# Designing a minibinder against a Chryseobacterium VCBS repeat-containing protein

The target is a VCBS repeat-containing protein from Chryseobacterium, possibly just one domain of it.

Target sequence: MNYKKFLMTFVLLGGLCSAQNYFELINVSKSFNVVVNIETCTERKCSGKATVDLYDKNTMKKYQSFSSSDFYLNLNENQKPVFDSLKNSIVFGDFNFDGAEDLAIRNGNTNHQSPFYEVYLNDNSKQQFVLNDELTNLVRSNSGMFKTDPERQRIIAYQKNGCCWNLTSEYLLVPERGLLKVLEFEEDTRDSKKVKTVKREFIDYKWFAKTTIYPRERYFKEENENTERN

Starting binder sequence: MSKKFENEFVKYVAEVMKDDEKRKELRDIAKEYKEAFSRAKTSREVNFLLDNGVVDVLHLFGLSPDSERLSKEELREFIRKLVKKV

All structures and outcomes here come from a structural model, so they are plausible predictions that no experiment has checked.

## 1. S43K and S64M

The binder's Ser43, in helix 3, has no lasting contact with the target, and its loop residue Ser64 only grazes the target's Tyr117. With both swaps, the modelled interface is essentially unchanged, so the starting binder remains the best design so far.

Neither Lys43 nor Met64 finds a steady partner, which probably explains why the longer side chains add nothing. The binder's Asn52 also stops packing against the target's Cys163, at no evident cost.

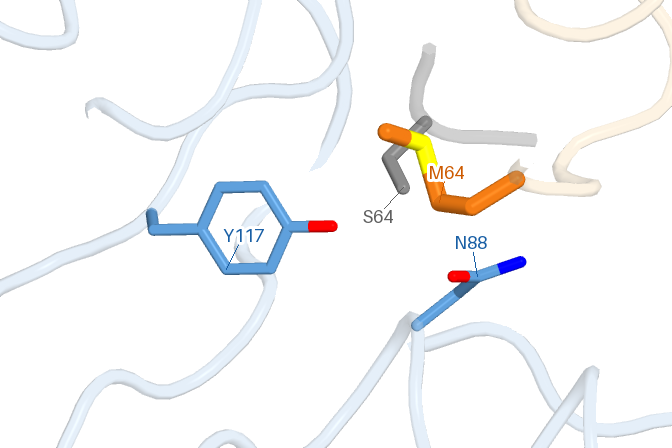
S64M near the target's Asn88 and Tyr117, with the old side chain in gray, the new one in orange and target residues in blue. Here and below, any dashes link polar atoms that lie close in one sampled model; the text follows the consensus of the predictions, so the two can differ.

## 2. E32I and R44Y

Glu32, in the binder's helix 2, rests against the target's Gly162 and Cys163 and hydrogen-bonds to the Cys163 backbone. Arg44, in helix 3, lies against the target's Phe220. The calculation strongly disfavors this pair of swaps.

Ile32 still touches Cys163, but its hydrocarbon side chain cannot hydrogen-bond. Tyr44 keeps Phe220 and reaches the target's Glu223, Asn224 and Thr227. Meanwhile, the binder's Phe48 leaves the target's Glu187 and Thr189, and its Thr42 loses a bond to the Phe220 backbone. The new contacts seem a poor trade, though either swap could be responsible.

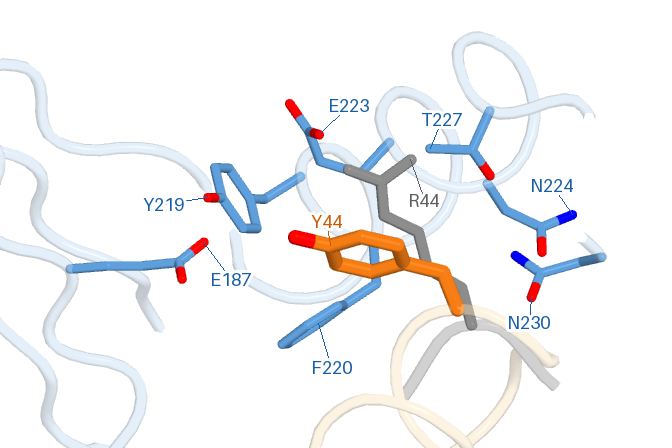
R44Y with target residues including Phe220, Glu223, Asn224 and Thr227.

## 3. R39G and F48Y

The binder's Arg39, in helix 2, sits close to the target's Arg216, which is also positive. Phe48, in helix 3, covers the target's Glu187, Thr189 and Phe220. This candidate is neither favored nor disfavored, and it is not kept.

Gly39 removes the like-charge pairing and makes no contact. Tyr48 packs on Thr189 and Phe220 while hydrogen-bonding to Glu187 and Thr189. Both changes look helpful, but glycine tends to weaken helices, and a hydroxyl must shed water to bond at an interface, so any gains may be offset.

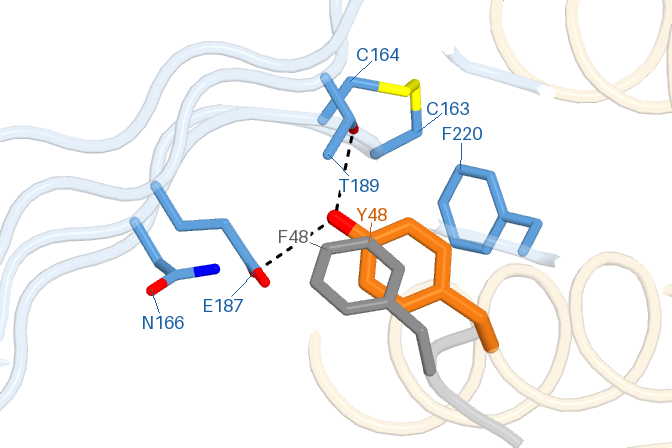
F48Y with target residues including Glu187, Thr189 and Phe220.

## 4. Y33S

Tyr33, in the binder's helix 2, hydrogen-bonds to the target's Lys160 and leans on Cys163. On swapping it for serine, the modelled interface deteriorates sharply.

Ser33 has no stable contact with the target. Tyrosine's ring provides a packing surface and holds its hydroxyl far out from the helix. Serine has a hydroxyl too, but is presumably too short to do either job.

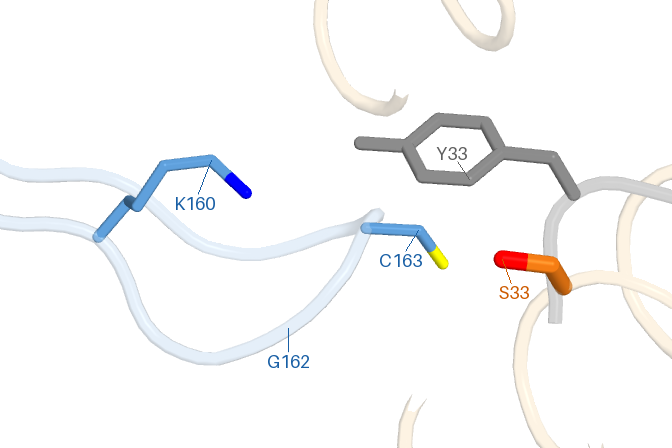
Y33S beside the target's Lys160, Gly162 and Cys163.

## 5. R44Y

Here the only swap is at the binder's Arg44, which packs against the target's Phe220. The candidate is disfavored by the calculation.

Tyr44 leaves Phe220 for the target's Lys221, Glu222 and Glu223, and hydrogen-bonds to the backbone of Glu223 and Asn224. More contacts, then, need not make a better design. A flexible, positive arginine may suit this glutamate-rich stretch better than a rigid, neutral ring.

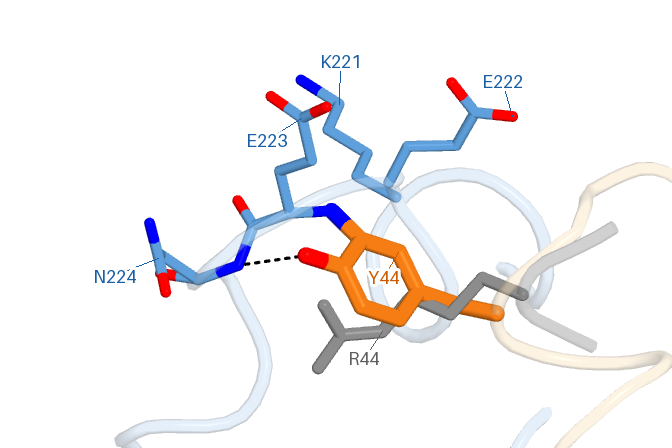
R44Y near the target's Lys221, Glu222, Glu223 and Asn224, with the old binder laid onto the new pose.

## 6. N52R

The binder's Asn52, in helix 3, nestles against the target's Lys160 and Cys163 and hydrogen-bonds to the Cys163 backbone. With arginine here, the modelled interface deteriorates.

Arg52 reaches other target residues, forming a salt bridge with Glu187, a hydrogen bond with Tyr158 and packing against Asn166. It gives up asparagine's original contacts, which suggests that a compact amide fitted against the Cys163 loop is worth more than a distant charge pair.

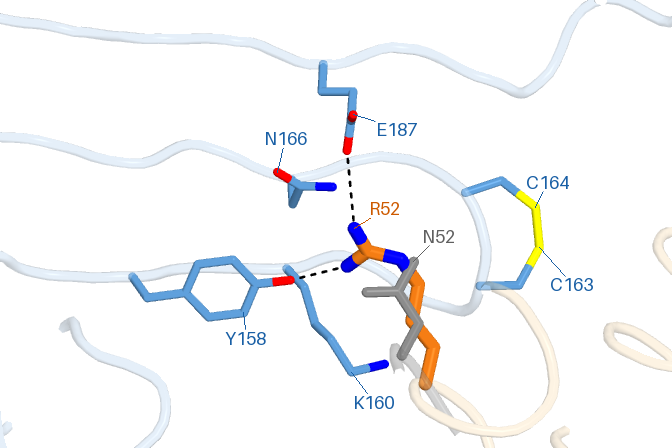
N52R among the target's Tyr158, Lys160, Cys163, Asn166 and Glu187.

## 7. R44Y and E45D

These neighbors in the binder's helix 3 both touch the target's Phe220, and Glu45 also forms a salt bridge with the target's Arg216. Together the swaps are heavily disfavored by the calculation.

Tyr44 moves to the target's Glu223 and Asn224. The shorter Asp45 keeps Phe220 but loses the salt bridge, and the binder's Phe48 parts from the target's Glu187. New contacts elsewhere do not compensate. The drop exceeds that for R44Y alone, so the missing bridge may add to the harm in this setting.

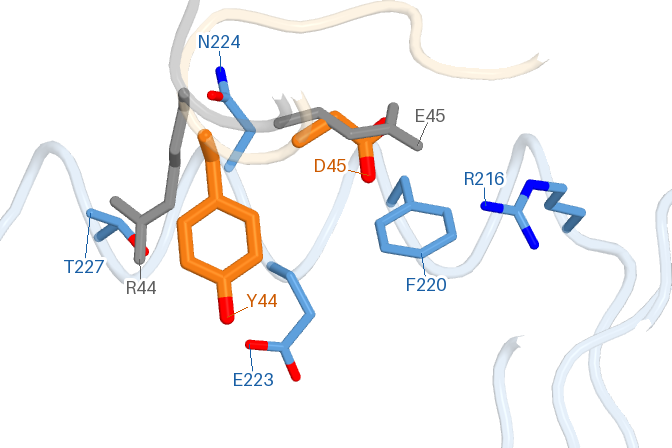
R44Y and E45D near the target's Arg216, Phe220, Glu223 and Asn224, with the old binder laid onto the new pose.

## 8. E8Q

Glu8, in the binder's helix 1, has no regular partner on the target. The calculation is indifferent to the swap, and the starting binder is still the best design so far.

Gln8 makes no contact either. Removing a charge this far from the interface apparently matters little.

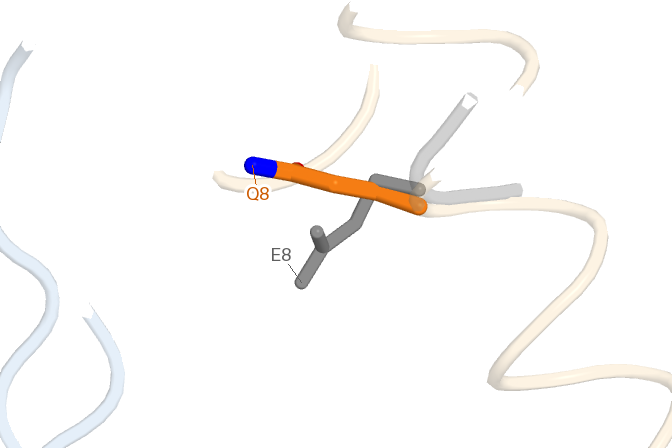
E8Q, with the old binder laid onto the new pose and no target residue near enough to draw.

## 9. A36M and S43P

The binder's Ala36, in helix 2, touches the target's Cys163, while Ser43, at the start of helix 3, has no steady contact. The modelled interface holds about level, and neither swap is carried forward.

Met36 covers the target's Cys163 and Cys164, and Pro43 meets the target's Glu222. However, the binder's Asn52 loses its bond to the Cys163 backbone, so the extra packing may simply balance that loss.

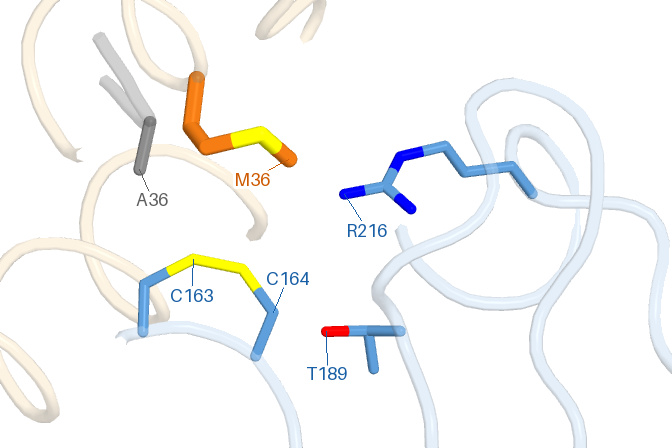
A36M near the target's Cys163, Cys164, Thr189 and Arg216.

## 10. S64D

This swap changes the binder's Ser64, the loop residue that brushes the target's Tyr117. The modelled interface improves, and this candidate becomes the best design so far.

Asp64 packs against the target's Pro115, and its backbone hydrogen-bonds to the target's Asn88. Aspartate often steadies turns, so it may hold the loop in a shape that fits here, something methionine apparently did not do. The binder's Arg44 also bonds to the backbone of the target's Lys221, but that bond appears in level and disfavored candidates too, making it a weak explanation.

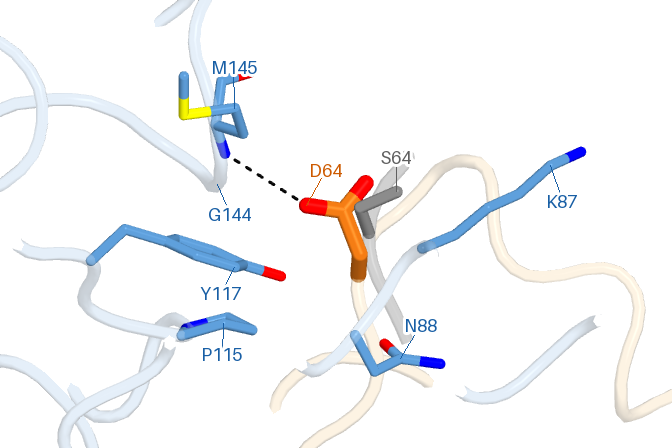
S64D with target residues including Asn88, Pro115 and Tyr117.

## 11. R69S and L70F

In the best design so far, the binder's loop residue Arg69 lies against the target's Asn74, and Leu70 has no lasting target contact. The pair is favored by the calculation, so both swaps join S64D in a new best design so far.

Neither Ser69 nor Phe70 makes a steady contact with the target, and the bond from the binder's Arg44 to the target's Lys221 disappears. The contacts do not explain the gain. The binder's own loop may settle better, but neither swap can be credited separately.

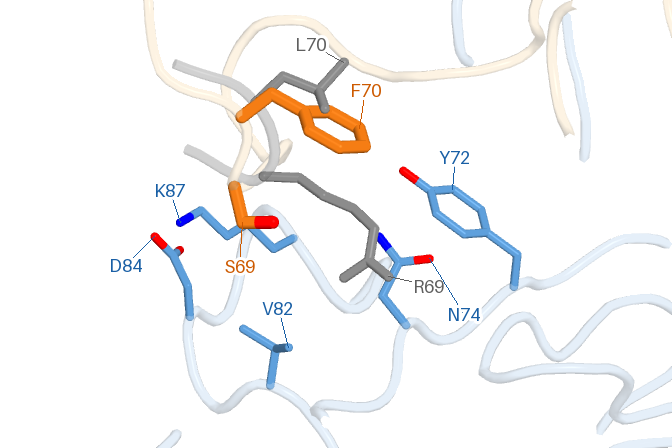
R69S and L70F near the target's Tyr72, Asn74, Val82, Asp84 and Lys87.

## 12. K11E and D66N

Both binder residues currently form salt bridges: Lys11, in helix 1, with the target's Glu43, and Asp66, in the loop, with the target's Lys147. The calculation shows no real preference, so the best design so far stands.

Glu11 switches to a salt bridge with the target's Lys45. Asn66 still packs on Lys147 and hydrogen-bonds to the backbone of the target's Met145, as the binder's Asp64 now does too. Each position finds a substitute interaction, which probably keeps the result even.

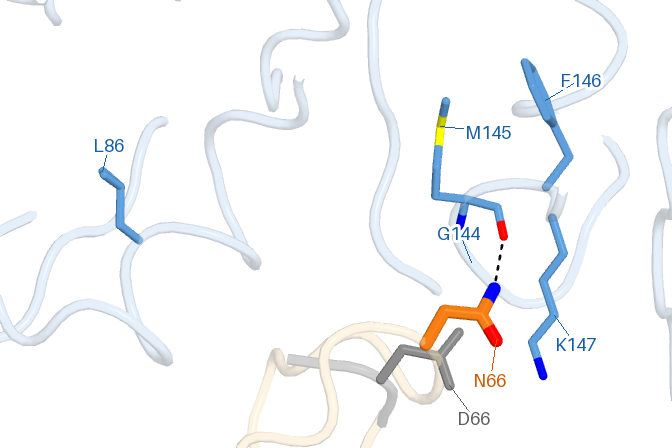
D66N with target residues including Met145 and Lys147.

## 13. E45Q and F48S

In helix 3, the binder's Glu45 pairs with the target's Arg216 and touches Phe220, while Phe48 spans the target's Glu187, Thr189 and Phe220. The modelled interface deteriorates severely.

Gln45 keeps Phe220 but has no charge for the salt bridge, and Ser48 loses contact altogether. The binder shifts on the target, and its Thr42 and Ser43 lose their bonds to the target's Phe220 and Glu222. Removing a charge pair and a large ring together likely unseats this end of the helix, though their shares cannot be separated.

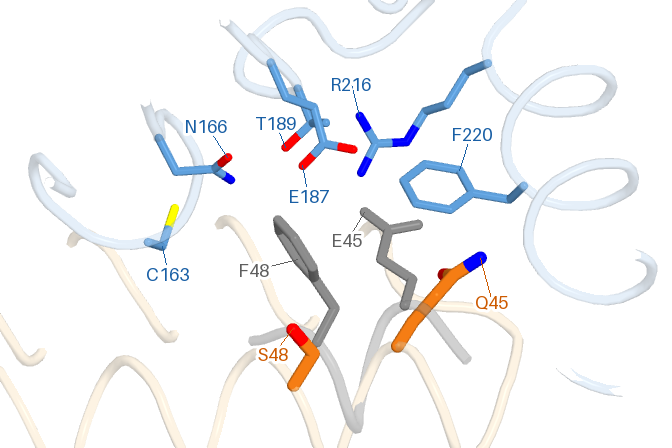
F48S and E45Q with target residues including Glu187, Thr189, Arg216 and Phe220.

## 14. F48Y

The binder's Phe48, resting on the target's Glu187, Thr189 and Phe220, is now swapped on its own. The modelled interface neither improves nor deteriorates appreciably, and phenylalanine stays.

Tyr48 preserves that packing and adds hydrogen bonds to Glu187 and Thr189, while the binder's Asp64 slips off the target's Pro115. Together with candidates 3 and 13, this suggests that the aromatic ring matters and the hydroxyl is optional.

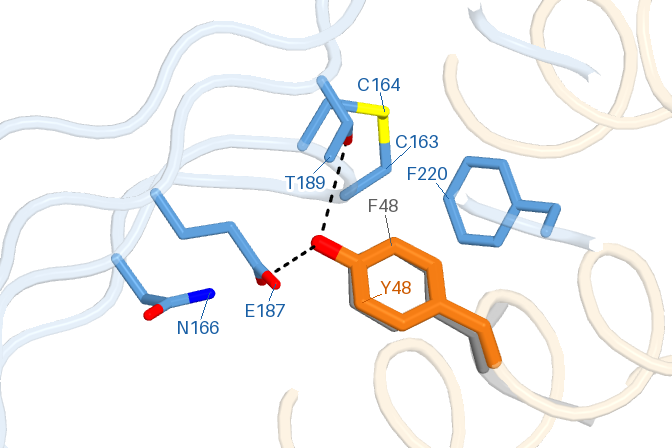
F48Y with target residues including Asn166, Glu187, Thr189 and Phe220.

## 15. R39F and E45D

The binder's Arg39 now packs on the target's Ser192, still close to Arg216. Its Glu45 bridges to Arg216 and touches the target's Phe220. The calculation treats this candidate as about equal, so it is not adopted.

Phe39 keeps Ser192 and removes the like-charge pairing, again with no net benefit. Unlike in candidate 7, Asp45 retains the salt bridge as well as Phe220. Aspartate therefore seems acceptable when it can still reach Arg216.

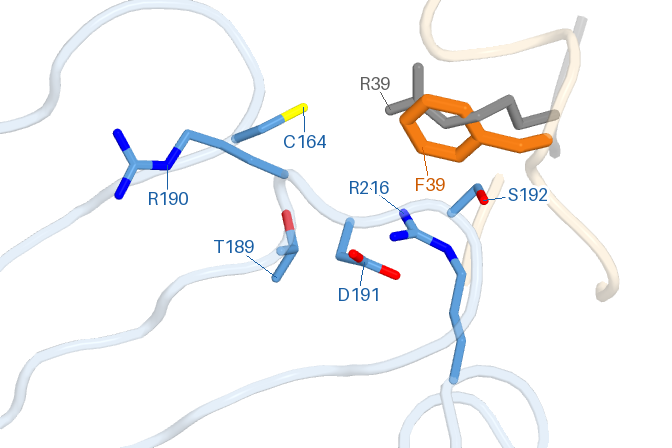
R39F with target residues including Thr189, Ser192 and Arg216.

## What the predictions favor

The best design overall is candidate 11, carrying S64D, R69S and L70F. The calculation favors it strongly over the starting binder and predicts its interface with confidence.

Final binder sequence: MSKKFENEFVKYVAEVMKDDEKRKELRDIAKEYKEAFSRAKTSREVNFLLDNGVVDVLHLFGLDPDSESFSKEELREFIRKLVKKV

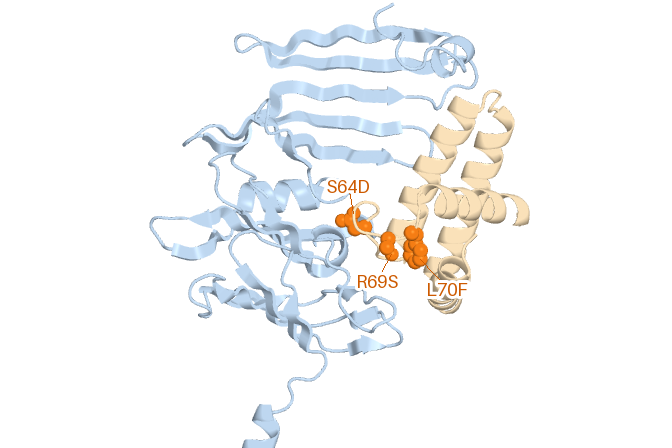
The whole final complex, with the target in pale blue, the binder in pale orange and side chains that differ from the start as orange spheres.

Around the target's Lys160 and Cys163, the predictions favor tyrosine's reach at binder position 33 and a compact amide at 52. The binder's Glu32 and Asp56 also engage this patch, though neither was changed alone. Around the target's Phe220, they favor an aromatic ring at binder position 48, an acid at 45 that reaches the target's Arg216, and arginine over tyrosine at 44.

In the binder's loop, they favor Asp64, which in the final model touches the target's Pro115 and hydrogen-bonds to Tyr117, along with the Ser69 and Phe70 pair. Binder positions 8, 11, 36, 39, 43 and 66 look more tolerant, though most were changed only in pairs.

The predictions argue against shrinking the binder's Tyr33, removing the charge at 45 together with the ring at 48, and introducing Tyr44 or Arg52, which trade established contacts for new ones farther away.